# Mutating an antibody Fv against a molybdopterin synthase sulfur carrier subunit

The starting design is an antibody Fv whose heavy and light chains lie side by side on the molybdopterin synthase sulfur carrier subunit from Caldisericota. All structures and effects on binding here are computed from how a structure prediction model rates the interface, not measured.

Target sequence: MKVNLLFFGEAKTIMKQDSIEIEFKGSNIKDLKTFLLKENPKLCNILENSMFAVNMEYRSLDAELKNGDTVAVIPPVEGG

Starting design: VH: QVQLQHSGGGLEQPGGSLRISCAASGFTFKHYYMSWVRQAPGKGLQWVSTINPKGTTMHYADSVRGRFTVSRDTSKNMVYLQMNSLRVEDTALYYCVKLNPLEAFWGQGTLVTVSS VL: DIQMTQSPATLSVSPGETVTLSCRASQSIFPSLAWYRHKAGQAPMILVSGASSRASGAPARFSGSGYGTEFTLTITSLQSEDFAVYYCLQSANPRITFGQGTKVEVK

Computed backbone of the complex, before any changes:
Amino acid sequence: MKVNLLFFGEAKTIMKQDSIEIEFKGSNIKDLKTFLLKENPKLCNILENSMFAVNMEYRSLDAELKNGDTVAVIPPVEGG
Amino acid sequence: QVQLQHSGGGLEQPGGSLRISCAASGFTFKHYYMSWVRQAPGKGLQWVSTINPKGTTMHYADSVRGRFTVSRDTSKNMVYLQMNSLRVEDTALYYCVKLNPLEAFWGQGTLVTVSS
Amino acid sequence: DIQMTQSPATLSVSPGETVTLSCRASQSIFPSLAWYRHKAGQAPMILVSGASSRASGAPARFSGSGYGTEFTLTITSLQSEDFAVYYCLQSANPRITFGQGTKVEVK
Repeated sequence: MKVNLLFFGEAKTIMKQDSIEIEFKGSNIKDLKTFLLKENPKLCNILENSMFAVNMEYRSLDAELKNGDTVAVIPPVEGG
Repeated sequence: QVQLQHSGGGLEQPGGSLRISCAASGFTFKHYYMSWVRQAPGKGLQWVSTINPKGTTMHYADSVRGRFTVSRDTSKNMVYLQMNSLRVEDTALYYCVKLNPLEAFWGQGTLVTVSS
Repeated sequence: DIQMTQSPATLSVSPGETVTLSCRASQSIFPSLAWYRHKAGQAPMILVSGASSRASGAPARFSGSGYGTEFTLTITSLQSEDFAVYYCLQSANPRITFGQGTKVEVK
């Protein structure tokens, strides 16, 4: 499935970009998180404490994703 | 650097139509939600409309639903607001904004005046 | 829609004072709260994003805090350019909403 990712704070710094389109195997935010950790292990601590917004609405890890969704990775604002 | 350049504002009669536009640069336009926000004279900021990155999902304030249409053209980095059946209360400075879940980035705005 | 309520509506203060502005949301929106300074004839200037992160280019005298439904903007040592209207914005969904504004004016 294809999603747009927006990165904030330390996640943006680690990824060295604001946004990317990706394709991954999975159906929910948990699967997306697993994919991101595999692609960039430096995200480990960041993703554990990050909030996720799907199409501008915050969702839990079991939230289903649809092709073309926009997912924002929002680490804790402190220390950013 | 994010830039949002407005055009198309002007004077119209009640019941008339106008299209305003916004040219975006300095960011990957196709990845971002875009909104229109307006400020009527002497009033606060009022949300008007939001469009998703693909241009397939649109949201409207109740006061403009059925009269205004938001659209975007990814190939030209443009956002449009088609305003039909204009009313005097639509008179405002209209801002194009780039959105994310934490904040909004603003352009300079374009003035729309509706009067008989 | 998410209702945003700012207080006070108007604040009369002298330059150099420290002030605190409040914003309340009708539901939990953290961290999707931003503060803007708006001077007539100009686009709103972002001061704080993500409830507490000072925006690039915003003066150090501005700080934000809050969680859940309650948020504040603190301005230490007010400068002449700070006499303006301040808005909070929620962006926790595509139907974004603003507080009604707090006017900070010279005493």

Binder residues carry H: or L: and are numbered sequentially along each chain; target residues have no prefix. CDR-H1 meets the target's strands around L6 and S19, and CDR-H3 covers a hydrophobic patch of F8, A53, A72 and I74. Both chains contact the loop from N55 to Y58. Each mutant is built on, and compared with, the baseline: the best design so far.

## H:N100F + L:F30W + L:S32L

Problem: What do three larger, hydrophobic side chains in CDR-H3 and CDR-L1 do?

Solution: The mutant is predicted to be strongly deleterious. In the baseline, H:N100 rests on F8, L:F30 grazes M51 and Y58, and L:S32 hydrogen-bonds to Y58. The mutant cannot be placed reliably. Crowding or the missing serine hydroxyl may contribute, but no mutation can be singled out.

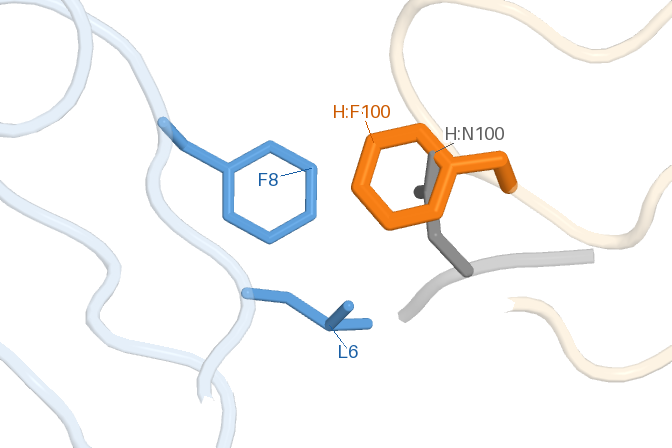
H:N100F laid onto the baseline pose near L6 and F8, with the old side chain gray, the new one orange and target residues blue. In every panel, a dashed line is a polar contact in that particular model; only those that persist from model to model count as bonds in the text.

## H:Y32W

Problem: How does a larger aromatic fare in CDR-H1?

Solution: It is predicted to be neutral. Tryptophan keeps tyrosine's contacts with L6 and S19 and also reaches F8 and D18. The bigger ring fits without a clear gain, so the baseline stays.

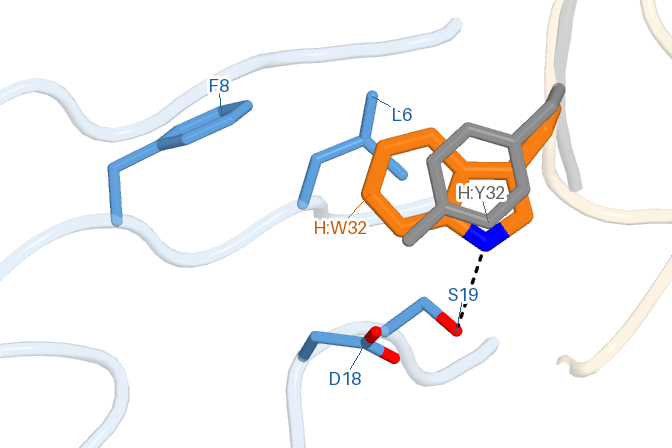
H:Y32W beside L6, F8, D18 and S19.

## L:F30Q

Problem: What if a CDR-L1 phenylalanine becomes glutamine?

Solution: This is expected to enhance affinity greatly. Phenylalanine only skims M51 and Y58, whereas glutamine settles against both. L:A92 also gains contact with Y58, while L:N93 loses E57. A flexible, polar side chain may suit this edge better than a rigid ring. The mutant becomes the baseline.

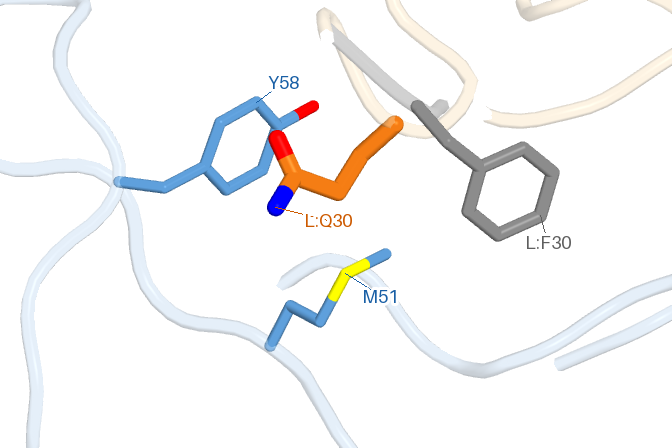
L:F30Q beside M51 and Y58.

## H:T28N + H:Y33V + H:L102V

Problem: How does an asparagine in CDR-H1 combine with valines in CDR-H1 and CDR-H3?

Solution: The combination is expected to hurt badly. H:N28 gains a hydrogen bond to S19, and others form with T70 and N67. However, H:V33 lacks tyrosine's bond to N55, and the shorter H:V102 keeps F8 but misses I74. H:P101 also loses A53, and L:Q30 loses Y58. Lost packing may outweigh the new bonds, though the mutations' separate effects are unknown.

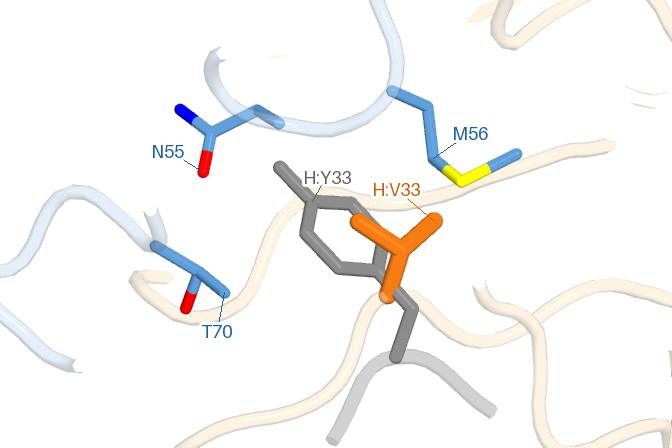
H:Y33V beside N55, M56 and T70.

## H:P101Y + H:L102Y + L:A92Y

Problem: What happens with three new tyrosines across CDR-H3 and CDR-L3?

Solution: A large drop in affinity is predicted, and no dependable pose emerges. In the baseline, H:P101 and H:L102 cover the hydrophobic patch, while L:A92 lies against Y58. These sites may lack room for the rings, and replacing proline may loosen CDR-H3.

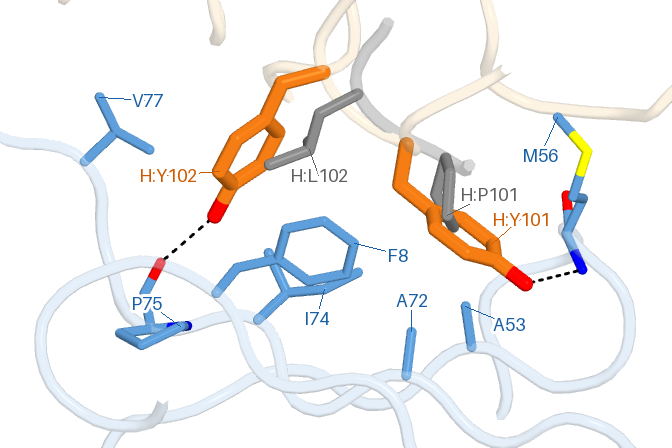
H:P101Y + H:L102Y with F8, A53, M56, A72, I74, P75 and V77.

## L:N93T

Problem: Does threonine in place of asparagine matter in CDR-L3?

Solution: The prediction is neutral, and the baseline stays. The hydrogen bond to M56 survives, as it joins two backbones. The bond from H:Y33 to N55 disappears, along with the contacts of L:Q30 with M51 and L:A92 with Y58, at no evident cost.

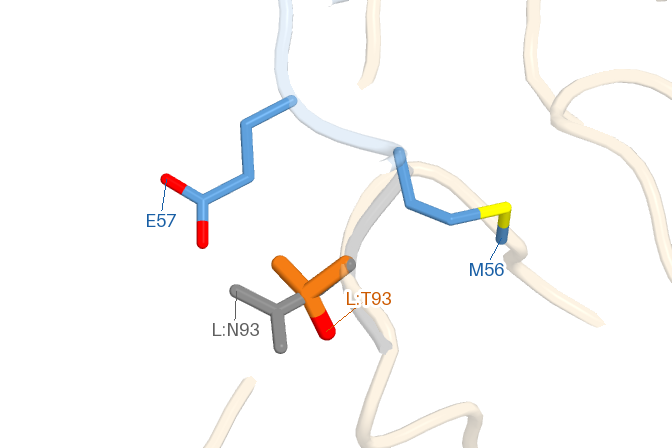
L:N93T beside M56 and E57.

## L:I96N

Problem: What if a CDR-L3 isoleucine turns polar?

Solution: This mutation is predicted to be highly deleterious. Either side chain only brushes M56. H:Y33 loses its bond to N55 and L:A92 leaves Y58, but L:N93T shows those losses too, so the contacts do not explain the result. Isoleucine may support the loops where the two chains meet.

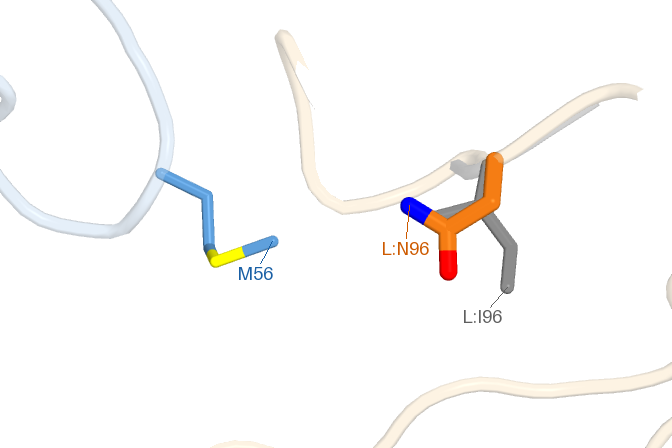
L:I96N near M56.

## L:S32R

Problem: What does arginine do in place of a CDR-L1 serine?

Solution: It is expected to reduce affinity sharply. Serine nestles against Y58 and hydrogen-bonds to it, while the arginine mutant has no trustworthy pose. Together with the earlier mutant containing L:S32L, this suggests a site that needs a small side chain.

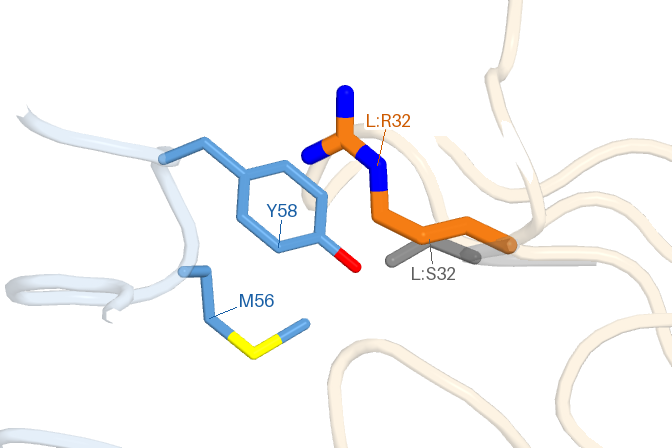
L:S32R with M56 and Y58.

## H:N100T

Problem: How does threonine compare with asparagine in CDR-H3?

Solution: Threonine is predicted to be beneficial, and the mutant becomes the baseline. Both residues touch F8, so the contacts alone give no reason. Threonine's methyl group may suit the aromatic ring better, or its branching may steady the loop.

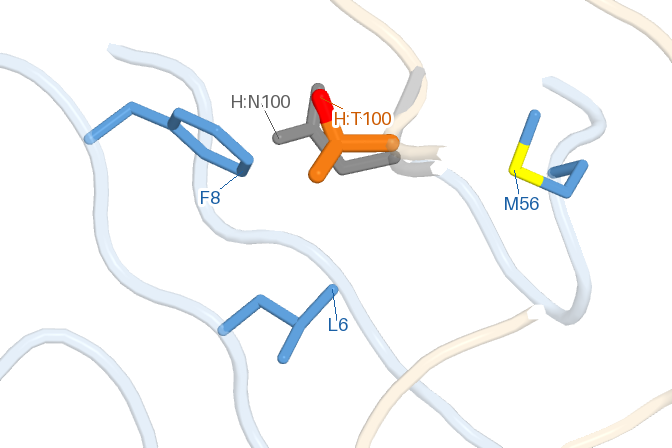
H:N100T with L6, F8 and M56.

## H:P53I

Problem: What follows from swapping a CDR-H2 proline for isoleucine?

Solution: The swap is expected to hurt. Proline lies at the fringe of N4 and T70. Isoleucine makes fuller contact with N4, and H:H31 gains a backbone hydrogen bond to it. Those gains do not account for the outcome; perhaps the loop depends on proline's rigidity.

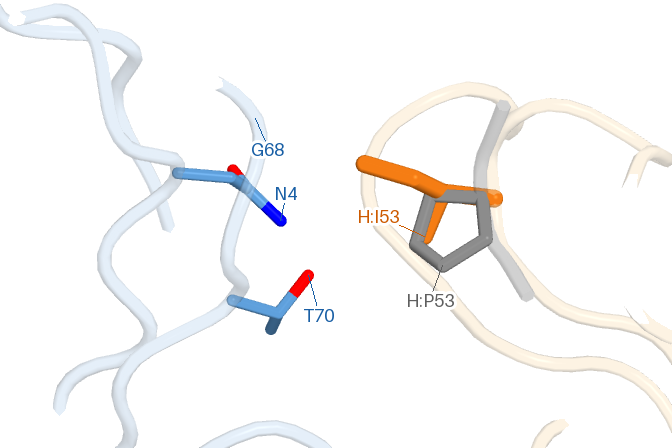
H:P53I with N4, G68 and T70.

## H:P101D + L:G50Y + L:N93M

Problem: How do aspartate in CDR-H3, tyrosine in CDR-L2 and methionine in CDR-L3 fare together?

Solution: They are predicted to be severely deleterious, leaving the pose uncertain. In the baseline, H:P101 touches F8, A53, M56, A72 and I74, L:G50 grazes V77, and L:N93 bonds to the M56 backbone. Burying a charge in the hydrophobic patch is a plausible cause, but it is not tested alone.

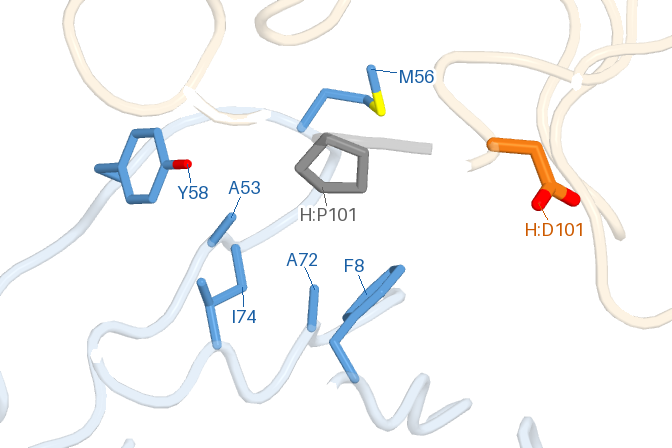
H:P101D laid onto the baseline pose among F8, A53, M56, Y58, A72 and I74.

## H:Y33F

Problem: What if this CDR-H1 tyrosine loses its hydroxyl?

Solution: Little change in affinity is expected, and the baseline stays. Phenylalanine gives up the hydrogen bond to N55 but still lies against N55 and M56. The bond therefore appears dispensable when the ring remains.

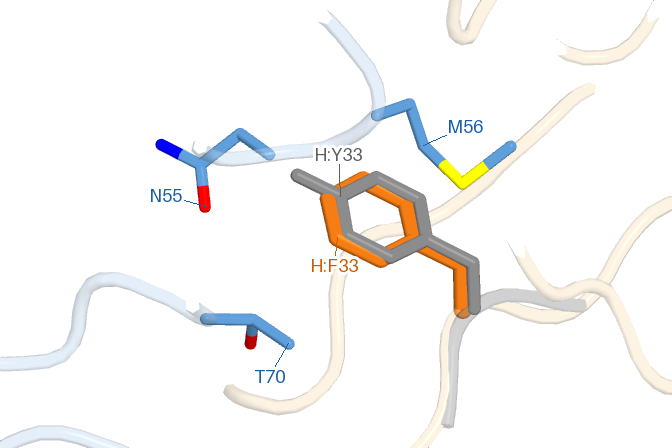
H:Y33F beside N55, M56 and T70.

## L:N93T with H:T100 in place

Problem: Does this CDR-L3 mutation behave differently on the current baseline?

Solution: Again it is predicted to be neutral and is not kept. This time the backbone bond to M56 is lost, and threonine only skirts M56 and E57. That bond also seems to matter little.

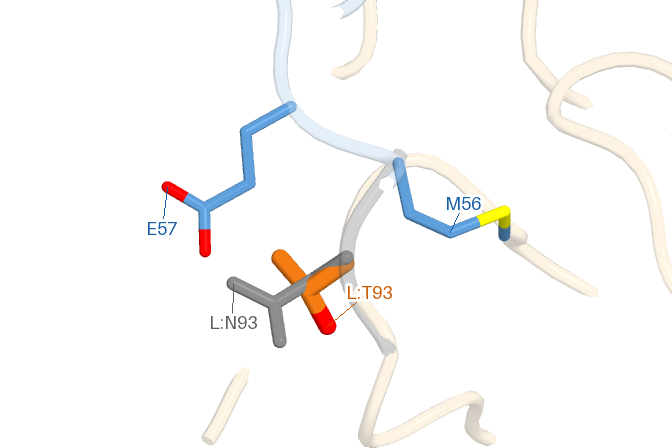
L:N93T near M56 and E57.

## H:Y32W + L:P31I + L:N93T

Problem: What happens when two earlier mutations join an isoleucine in CDR-L1?

Solution: The trio is expected to help, and all three enter the baseline. H:W32 again adds F8 and D18. L:I31 keeps proline's contact with M51 and extends to I74. L:T93 lacks the backbone bond to M56, and H:P101 loses A53. Wider hydrophobic coverage may explain the gain. Although the other two are neutral singly, L:P31I is never tested alone, so the credit belongs to the combination.

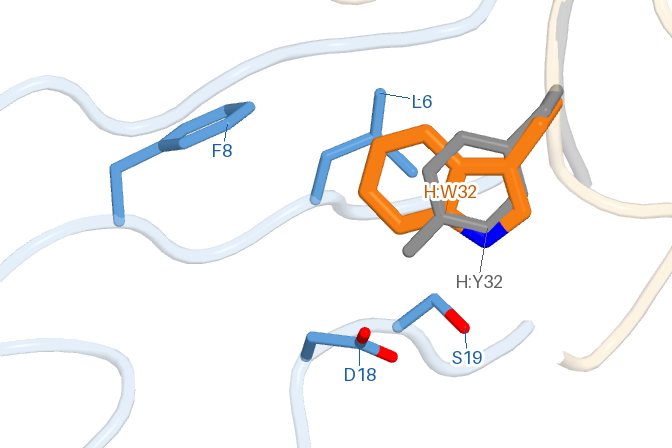
H:Y32W with L6, F8, D18 and S19.

## H:H31I

Problem: What does isoleucine do in place of the CDR-H1 histidine?

Solution: The mutant is predicted to be deleterious. Histidine hydrogen-bonds to S19 and lies against S19 and I20. Isoleucine touches N4 and S19 but loses both the bond and I20, even as L:T93 regains its backbone bond to M56. This strand seems to prefer a polar partner.

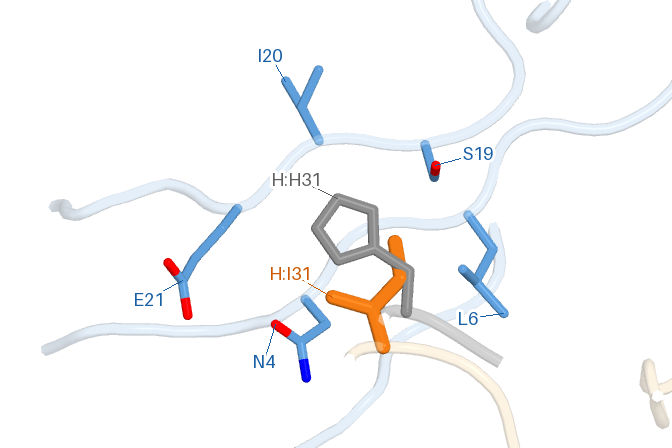
H:H31I with N4, L6, S19, I20 and E21.

## H:T28I

Problem: How does isoleucine compare with threonine in CDR-H1?

Solution: The mutation is expected to neither help nor hurt, so the baseline stays. Both side chains scarcely reach S19, which suggests a peripheral position.

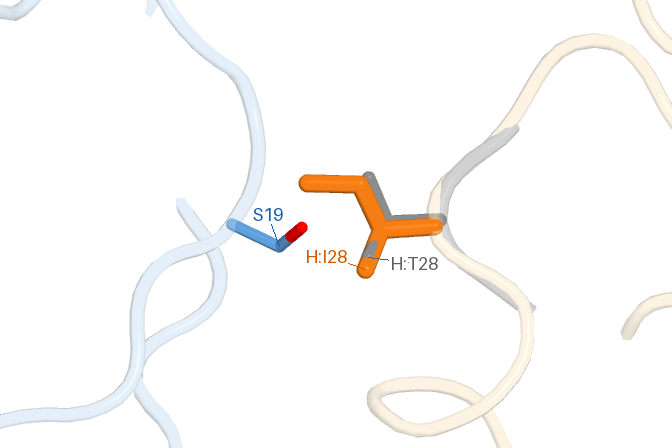
H:T28I near S19.

## What this target wants from a binder

The best design carries H:Y32W + H:N100T + L:F30Q + L:P31I + L:N93T. It is predicted to bind far better than the start, with a confidently modelled interface.

Final design: VH: QVQLQHSGGGLEQPGGSLRISCAASGFTFKHWYMSWVRQAPGKGLQWVSTINPKGTTMHYADSVRGRFTVSRDTSKNMVYLQMNSLRVEDTALYYCVKLTPLEAFWGQGTLVTVSS VL: DIQMTQSPATLSVSPGETVTLSCRASQSIQISLAWYRHKAGQAPMILVSGASSRASGAPARFSGSGYGTEFTLTITSLQSEDFAVYYCLQSATPRITFGQGTKVEVK

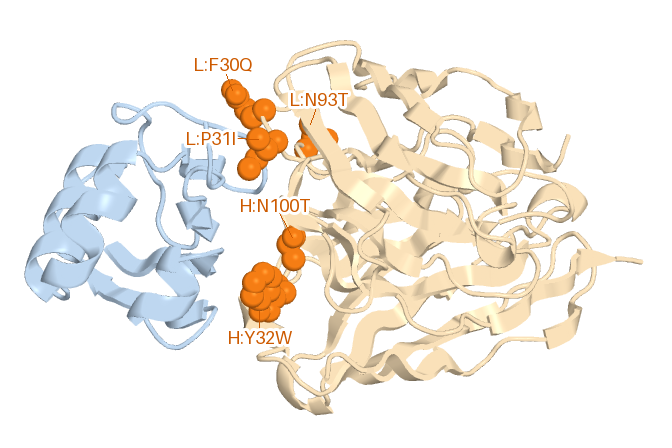
The final complex, with the target pale blue, the binder pale orange and side chains that differ from the start as orange spheres.

The predictions favor compact, uncharged side chains over F8, A72 and I74, supplied by H:T100, H:P101 and H:L102. Around M51 and Y58 they favor flexible L:Q30 and small, hydrogen-bonding L:S32. L:I31, which reaches I74, is supported only as part of a combination. In CDR-H1, they favor a polar H:H31 against S19, while accepting tyrosine or tryptophan at H:32 and tyrosine or phenylalanine at H:33, over N55 and M56. H:28 and L:93 appear tolerant.

The predictions argue against arginine at L:32, isoleucine at H:31, and replacing H:P53 or L:I96 despite their slight contact with the target. Bulky rings or charge in CDR-H3 also look risky, though that evidence comes only from combined mutations.